# Editing a minibinder against a phage protein

The starting design was an 87-residue minibinder that rested its fifth strand and second helix against a phage protein.

Target sequence: MADQKFIDIKVIQGGWNVDAGQQPEQASDLYSIAQDVKHRIMESGLARRLLAERNPTLRADVLVQIEQAAEQDERIIPGSVYANETKIGTVELTAKAFDFSDSIDIEVNQ

Starting binder sequence: SEVEVESLKDFIEEAKKIIEEILANGGKHPEDYVELVRLETEYRNMAIIYDSKNRTYIFEDGDISLTLSEEQMLSLLDYFEEELKNQ

Co-folded model of the target and the binder:
Amino acid sequence: MADQKFIDIKVIQGGWNVDAGQQPEQASDLYSIAQDVKHRIMESGLARRLLAERNPTLRADVLVQIEQAAEQDERIIPGSVYANETKIGTVELTAKAFDFSDSIDIEVNQ
Amino acid sequence: SEVEVESLKDFIEEAKKIIEEILANGGKHPEDYVELVRLETEYRNMAIIYDSKNRTYIFEDGDISLTLSEEQMLSLLDYFEEELKNQ
Repeated sequence: MADQKFIDIKVIQGGWNVDAGQQPEQASDLYSIAQDVKHRIMESGLARRLLAERNPTLRADVLVQIEQAAEQDERIIPGSVYANETKIGTVELTAKAFDFSDSIDIEVNQ
Repeated sequence: SEVEVESLKDFIEEAKKIIEEILANGGKHPEDYVELVRLETEYRNMAIIYDSKNRTYIFEDGDISLTLSEEQMLSLLDYFEEELKNQ
């Protein structure tokens, strides 16, 4: 059993407008979105920058940049991404995907 | 965890079995949060945790965690099973 948590992806459905019959088969799409967002964040170097930054204000700036990196994925609802440092060097990221009812929750570790 | 396995195939089979048992028991489980199955190897760390209060499943794969309904969790397991057929 692992005592440390890792990235959590909570599935959020964005709700219905005109395509009530167009619900995606959700789980593989959510898995793919979560993997793409993680890959983007890990390739950005922001996780390494967070670990190197000791100033609390500058650490908060890095977390905002992590949120912005996740929002580059067009399937993510803008403004729905929150990155929180749950412990030093561990980030829990939650995000809402279009047509999903739960958050995507990604923990980024270095 | 309730079950630890060594392959993705066994992970899928045990997960489906346990989830169907939970469904047959009306979604009830004595623990509020329980790790149902874990696959931990040098290259892979997957788990399913059940949140019995919300009747939701937390699927973990490395640094990714999804909160899924029972139908979504079973659908994801079917997706993995199809991927295995292509290896």

The structures and binding changes described here were predicted by computer, and none was measured.

Binder residues F59, D61, L66 and F80 gathered around Y31 on a target helix, with D61 hydrogen-bonding to it. Binder L76 and Y79 lay against target A27 and S28, respectively, and binder D63 formed a salt bridge with target K38. Backbone hydrogen bonds joined binder D63, S65 and L66 to the target segment containing I7, I9 and K10. Each new design was made from the best binder so far, called the current lead, and compared with it.

1. The first design changed A to G at position 15, in the first helix, and M to F at position 46, in the third strand. Neither old residue had a lasting contact with the target. The pair was predicted to make the binder stick far more tightly, and this design became the current lead. G15 remained out of contact and F46 only grazed target Y31, but the binder shifted, its S65 and D63 now pairing with the backbone of target D105 and E107. This new strand pairing may explain the gain, though neither edit can be credited alone.

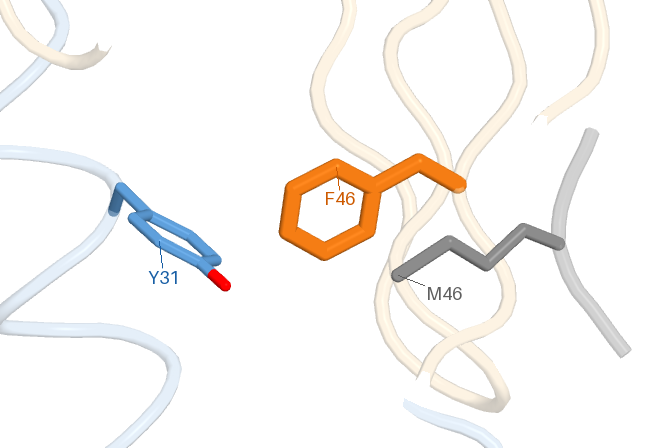
M to F at position 46 is shown near target Y31, with the old side chain gray, the new one orange and the target blue. Only one of the repeated predictions is pictured each time, with dashes for its possible hydrogen bonds; the text counts only contacts that most of the models share.

2. This design changed I to V at position 64, L to Y at position 66 and Y to W at position 79. I64 had touched target A34, Q35 and K38; L66, target L30, Y31 and I104; and Y79, target S28. Predicted affinity fell steeply from that of the current lead. No reliable bound arrangement emerged, so crowding by the larger rings is only a possible cause.

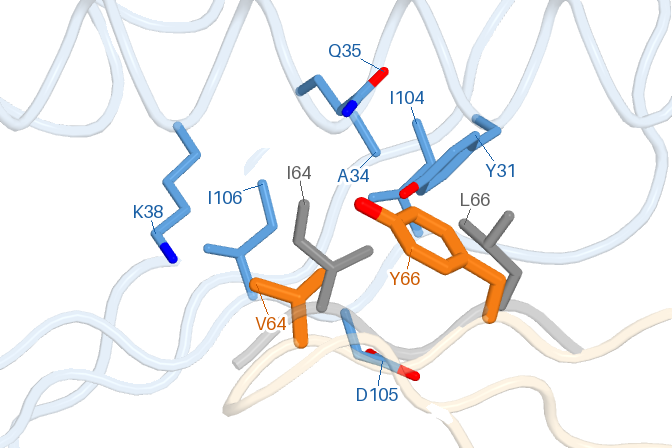
L to Y at position 66 and I to V at position 64 are overlaid on the earlier pose near target Y31, A34, Q35 and I104.

3. Next came L to G at position 66 and Y to N at position 79. The leucine had nestled against target L30, Y31 and I104, and the tyrosine against target S28. In the model, this variant performed far worse than the current lead and could not be placed with confidence. Glycine offers no side chain for packing and tends to weaken strands, a plausible cause, although the asparagine may have contributed.

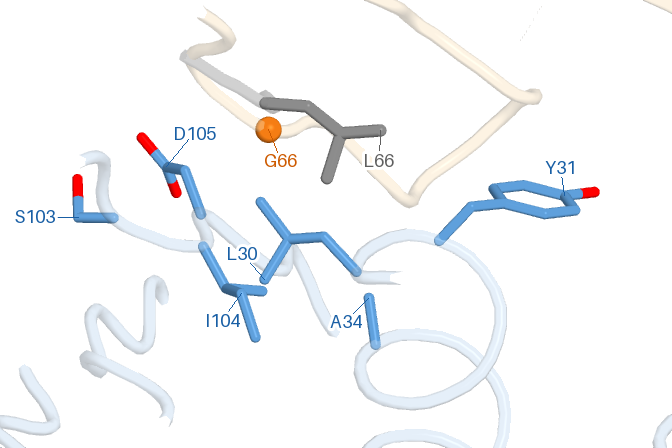
L to G at position 66 is shown with target L30, Y31, A34 and I104.

4. The edit D to K at position 63 reversed the charge of a loop residue that paired with target K38 and lay near the similarly negative target E107. Put simply, the binder was predicted to stick less tightly. K63 kept the backbone hydrogen bond to E107 and gained a salt bridge with it, but the bridge to K38 was lost. The original charge pair was apparently the more valuable.

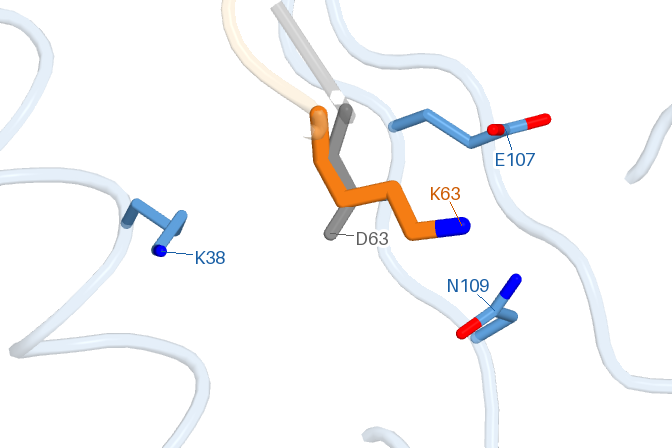
D to K at position 63 is shown with target K38, E107 and N109.

5. The edit Y to F at position 79 removed the hydroxyl from a ring resting on target S28. Computed affinity showed no real departure from the current lead, which was retained. F79 leaned on the same serine, suggesting that the hydroxyl added little.

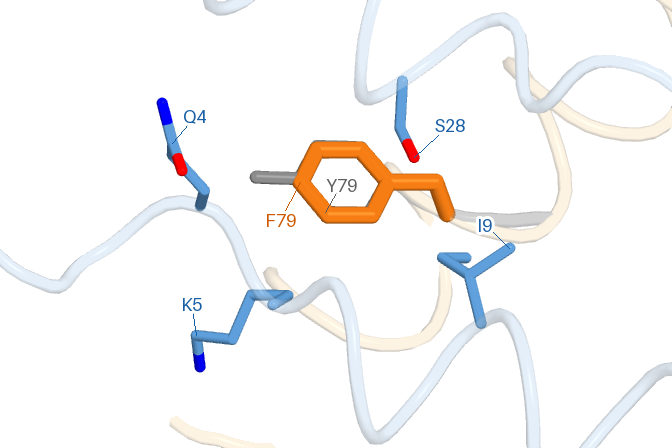
Y to F at position 79 is shown with target Q4, K5, I9 and S28, the old binder overlaid on the new pose.

6. This design combined L to V at position 39, S to T at position 65 and Y to F at position 79. L39 had no persistent target contact, S65 bonded to the backbone of target D105, and Y79 touched target S28. Against the target, the variant was predicted to perform better than the current lead, and all three edits were carried forward. T65 and F79 kept those contacts, and V39 made no steady one. As the pose shifted, binder I64 traded packing against target K38 for Y31, and binder D63 stopped packing against target E107. Valine and threonine both favor strands and may have steadied the sheet, but neither was tested alone.

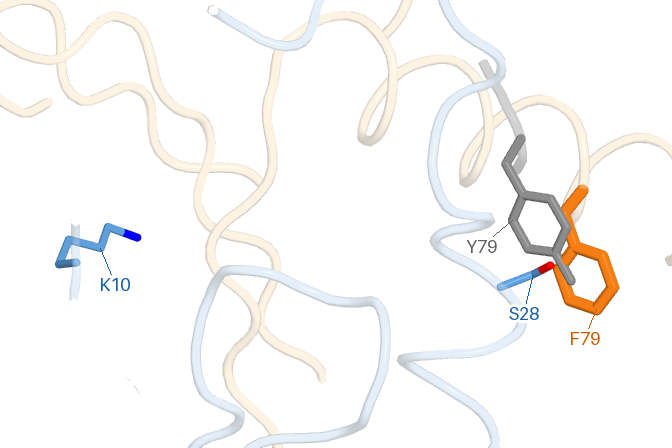
Y to F at position 79 is shown with target K10 and S28.

7. The edit F to W at position 80 enlarged a ring on the second helix that touched target Y31. The binder was expected to stick about as tightly as before, and the edit was not kept. W80 still met Y31 in a shifted pose, so the extra bulk seemed tolerated without adding anything useful.

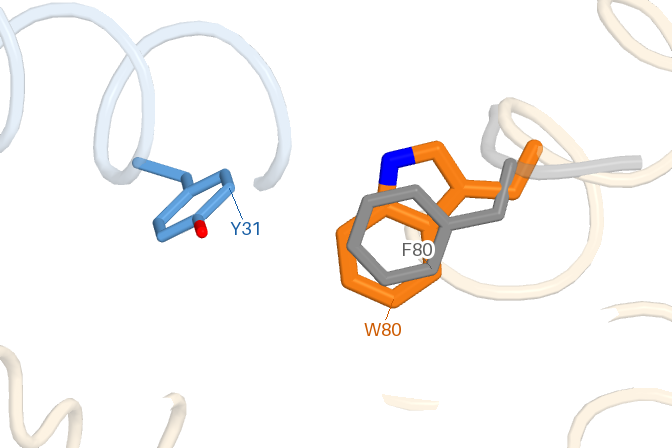
F to W at position 80 is shown beside target Y31, the old binder overlaid on the new pose.

8. The edit F to L at position 59, in the fourth strand, replaced another neighbor of target Y31. Predicted affinity declined sharply from the current lead. L59 still touched Y31, although the binder moved, so the contacts alone do not explain the loss. A flat aromatic ring may fit the tyrosine better than a smaller, branched side chain.

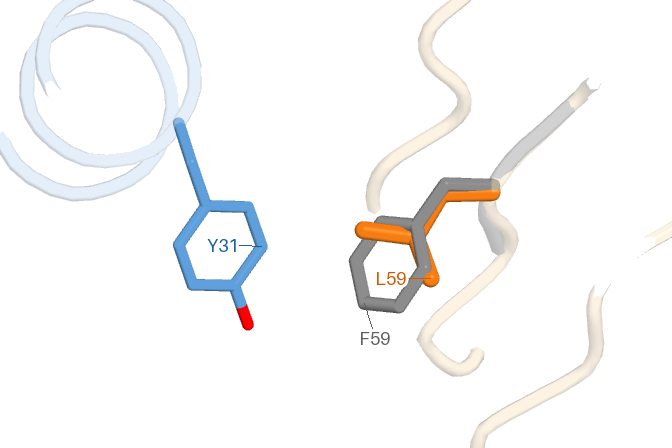
F to L at position 59 is shown beside target Y31, the old binder overlaid on the new pose.

9. The edit S to E at position 75, in the second helix, replaced a residue that only brushed target A27. The variant performed better in the model and became the current lead. E75 lay against target Q26 and hydrogen-bonded to the backbone of A27 and S28, as well as to the S28 side chain. Its longer reach probably brought a carboxylate to the start of the target helix, where exposed backbone NH groups welcome a negative charge.

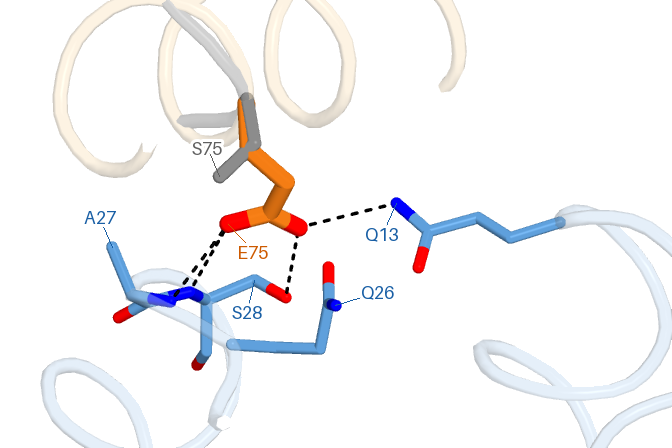
S to E at position 75 is shown with target Q26, A27 and S28, the old binder overlaid on the new pose.

10. This design changed L to R at position 66 and F to M at position 80. Both old residues touched target Y31, and the leucine also met target L30 and I104. Together, the edits were predicted to loosen binding greatly, leaving no dependable pose. A charge in a hydrophobic patch was a likely cause, though this design could not separate the two edits.

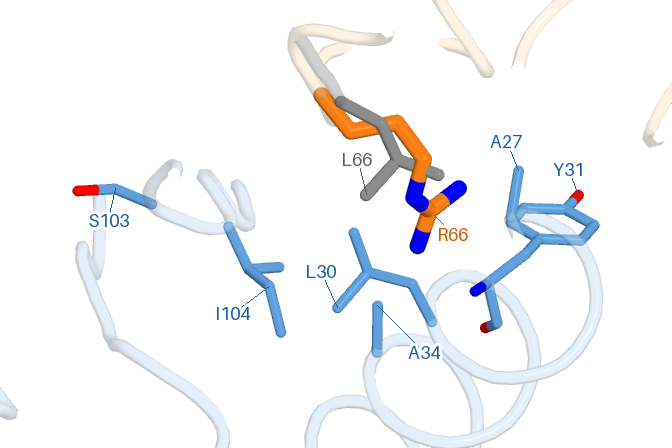
L to R at position 66 is overlaid on the earlier pose near target L30, Y31 and I104.

11. Next came F to L at position 59 and E to K at position 75. F59 had touched target Y31, while E75 engaged target Q26, A27 and S28. Computed affinity dropped far below that of the current lead, and the binder's placement was uncertain. The leucine had already been costly alone, and lysine cannot accept the hydrogen bonds that glutamate did, so both may have contributed.

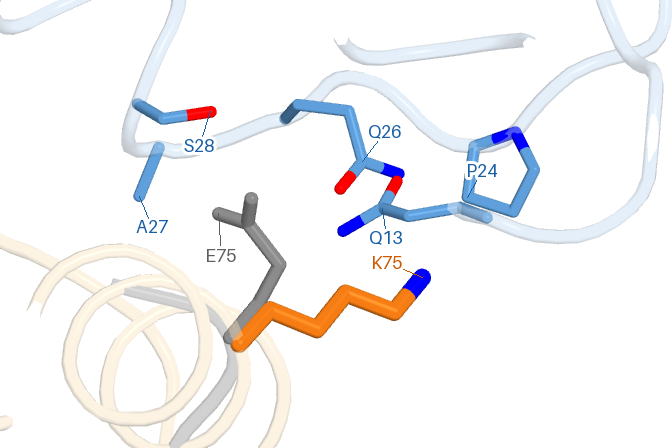
E to K at position 75 is overlaid on the earlier pose near target Q26, A27 and S28.

12. The edit L to R at position 66 was then made alone, replacing the side chain that met target L30, Y31 and I104. Against the target, this variant was predicted to perform far worse than the current lead, with no trustworthy pose. Arginine was thus enough to cause a large loss, probably because its long, charged side chain is expensive to bury among nonpolar groups.

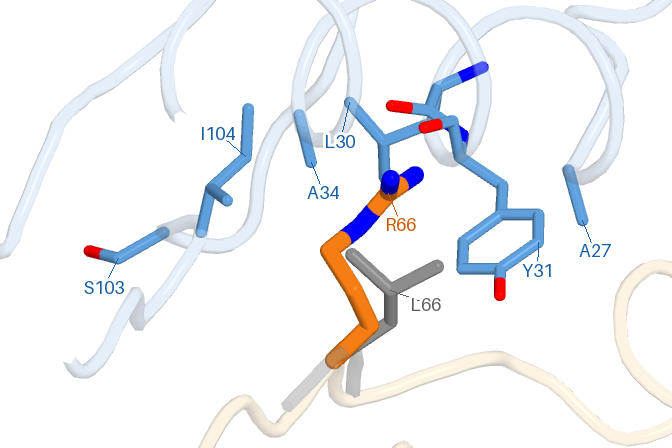
L to R at position 66 is overlaid on the earlier pose among target A27, L30, Y31, A34 and I104.

13. This design changed L to F at position 66, L to I at position 68 and F to M at position 80. L66 had contacted target L30, Y31 and I104; L68, target A27; and F80, target Y31. Put simply, the modelled binder stuck far less tightly, and no clear pose was found. All three replacements were hydrophobic, which suggests that shape mattered too, although no single edit could be blamed.

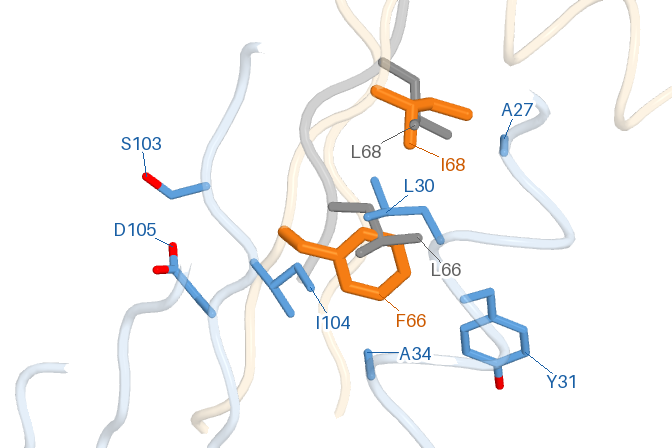
L to F at position 66 and L to I at position 68 are overlaid on the earlier pose near target A27, L30, Y31 and I104.

14. The edit L to T at position 76 altered a helix residue lying against target A27, S28 and Y31. Predicted affinity showed a large decline from the current lead, and the new contacts could not be established. Threonine is shorter, more polar and less suited to helices, so it may have both left a gap and unsettled the binder's helix.

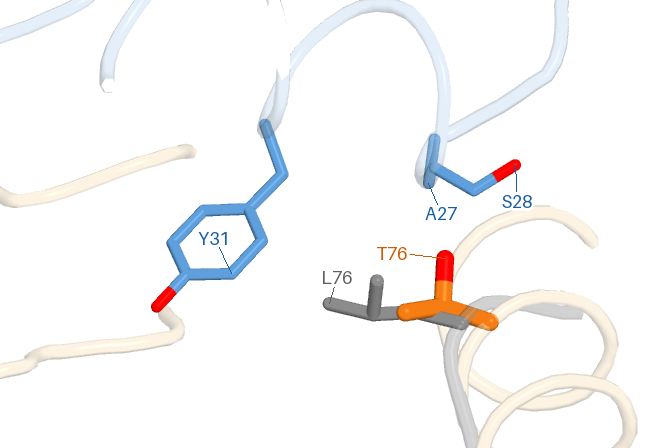
L to T at position 76 is overlaid on the earlier pose near target A27, S28 and Y31.

15. This design changed L to A at position 66 and L to E at position 76. Between them, these leucines had covered target A27, S28, L30, Y31 and I104. In the model, the variant fared far worse than the current lead and lacked a convincing pose. Shrinking one side chain and charging the other probably removed much of the nonpolar packing around Y31.

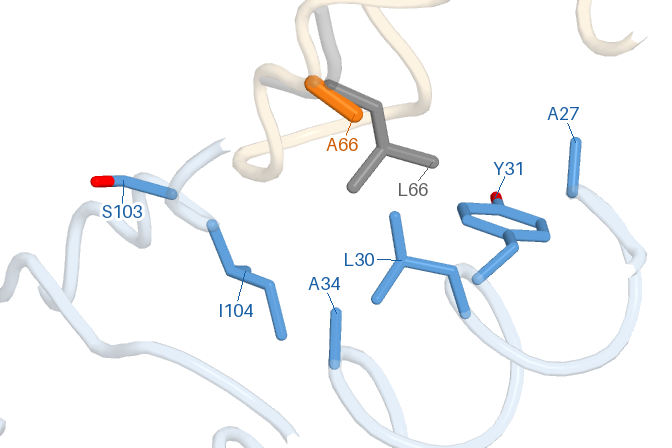
L to A at position 66 is overlaid on the earlier pose near target L30, Y31 and I104.

16. Next came I to L at position 64 and L to V at position 76. In the current lead, I64 touched target Y31, A34, Q35 and K38, and L76 touched target A27, S28 and Y31. The edits were predicted to make the binder hold far less tightly, and it could not be reliably positioned. Side-chain branching may explain this, since isoleucine suits a strand better than leucine does, and leucine suits a helix better than valine. Each edit's share remained unknown.

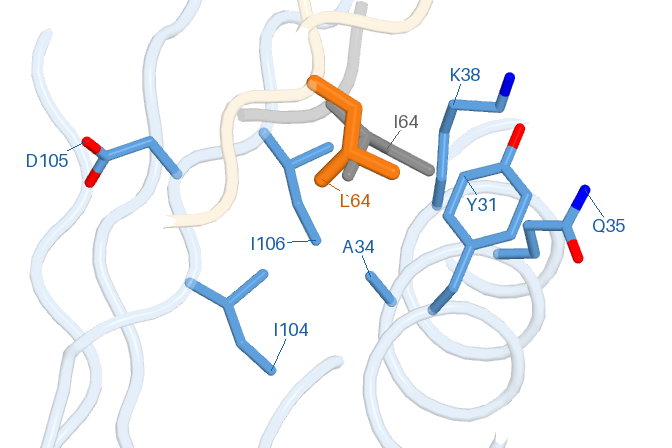
I to L at position 64 is overlaid on the earlier pose near target Y31, A34, Q35 and K38.

17. This design changed D to F at position 61, L to F at position 66 and Q to F at position 72. D61 had hydrogen-bonded to target Y31, L66 had met target L30, Y31 and I104, and Q72 had skimmed target E25, A27 and F100. Computed affinity fell far short of the current lead, with no well-defined complex. The loss of a hydrogen-bond acceptor, crowding by the new rings, or both could account for this.

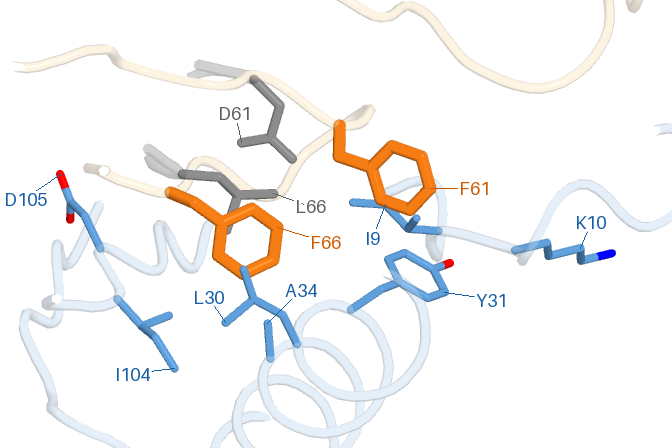
L to F at position 66 and D to F at position 61 are shown with target L30, Y31, A34 and I104.

18. This design changed F to M at position 59, T to M at position 65 and L to W at position 66. F59 had touched target Y31, T65 had paired with the backbone of target D105, and L66 had rested on target L30, Y31 and I104. Against the target, the variant was predicted to perform far worse than the current lead. Its placement was too uncertain to show why, but the missing ring at position 59 and the added bulk at position 66 were both plausible causes.

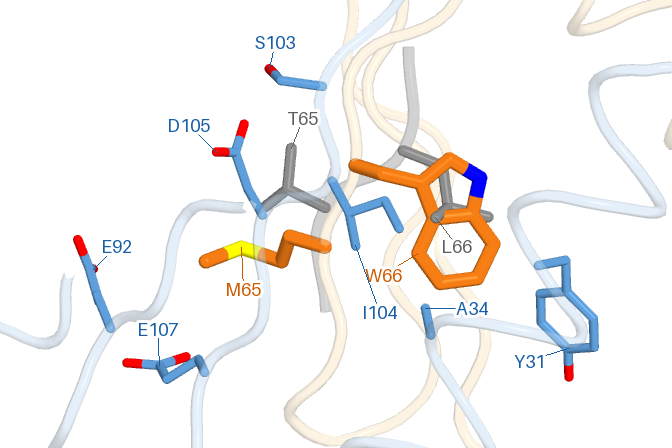
L to W at position 66 and T to M at position 65 are shown with target Y31, A34, I104 and D105.

The best design overall was design 9, predicted to bind far better than the start through a confidently modelled interface. It carried A to G at position 15, L to V at position 39, M to F at position 46, S to T at position 65, S to E at position 75 and Y to F at position 79.

Final binder sequence: SEVEVESLKDFIEEGKKIIEEILANGGKHPEDYVELVRVETEYRNFAIIYDSKNRTYIFEDGDITLTLSEEQMLELLDFFEEELKNQ

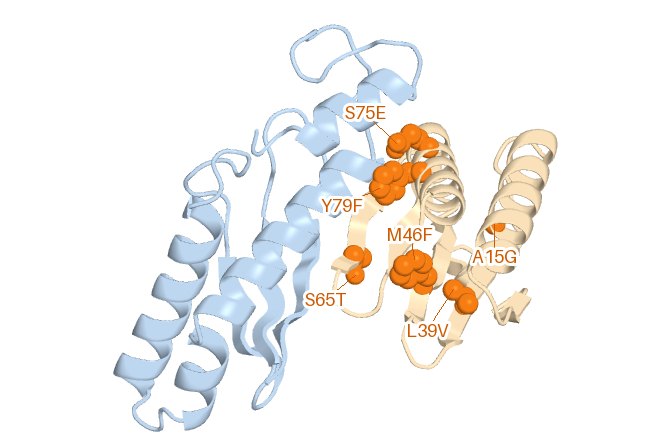
The final complex is shown with the target pale blue, the binder pale orange and the side chains that differ from the start as orange spheres.

For this target, the predictions favor a binder that surrounds target Y31 with closely fitted hydrophobic side chains and pairs a strand with the target backbone at D105 and E107. On the binder, single edits support phenylalanine at position 59 and leucine at positions 66 and 76. Binder I64 and the hydrogen-bonding D61 also meet Y31, although they were changed only alongside other residues. At the edges, the predictions favor acidic side chains, with aspartate at position 63 facing target K38 and glutamate at position 75 reaching target A27 and S28. There is some freedom at position 79, which accepted tyrosine or phenylalanine, and at position 80, which accepted phenylalanine or tryptophan.

The predictions argue against a positive charge at binder position 63 or 66, leucine in place of the ring at position 59, and a short polar residue at position 76. Even hydrophobic replacements call for care: every design that replaced binder L66 was predicted to bind far more weakly, though most carried other edits as well.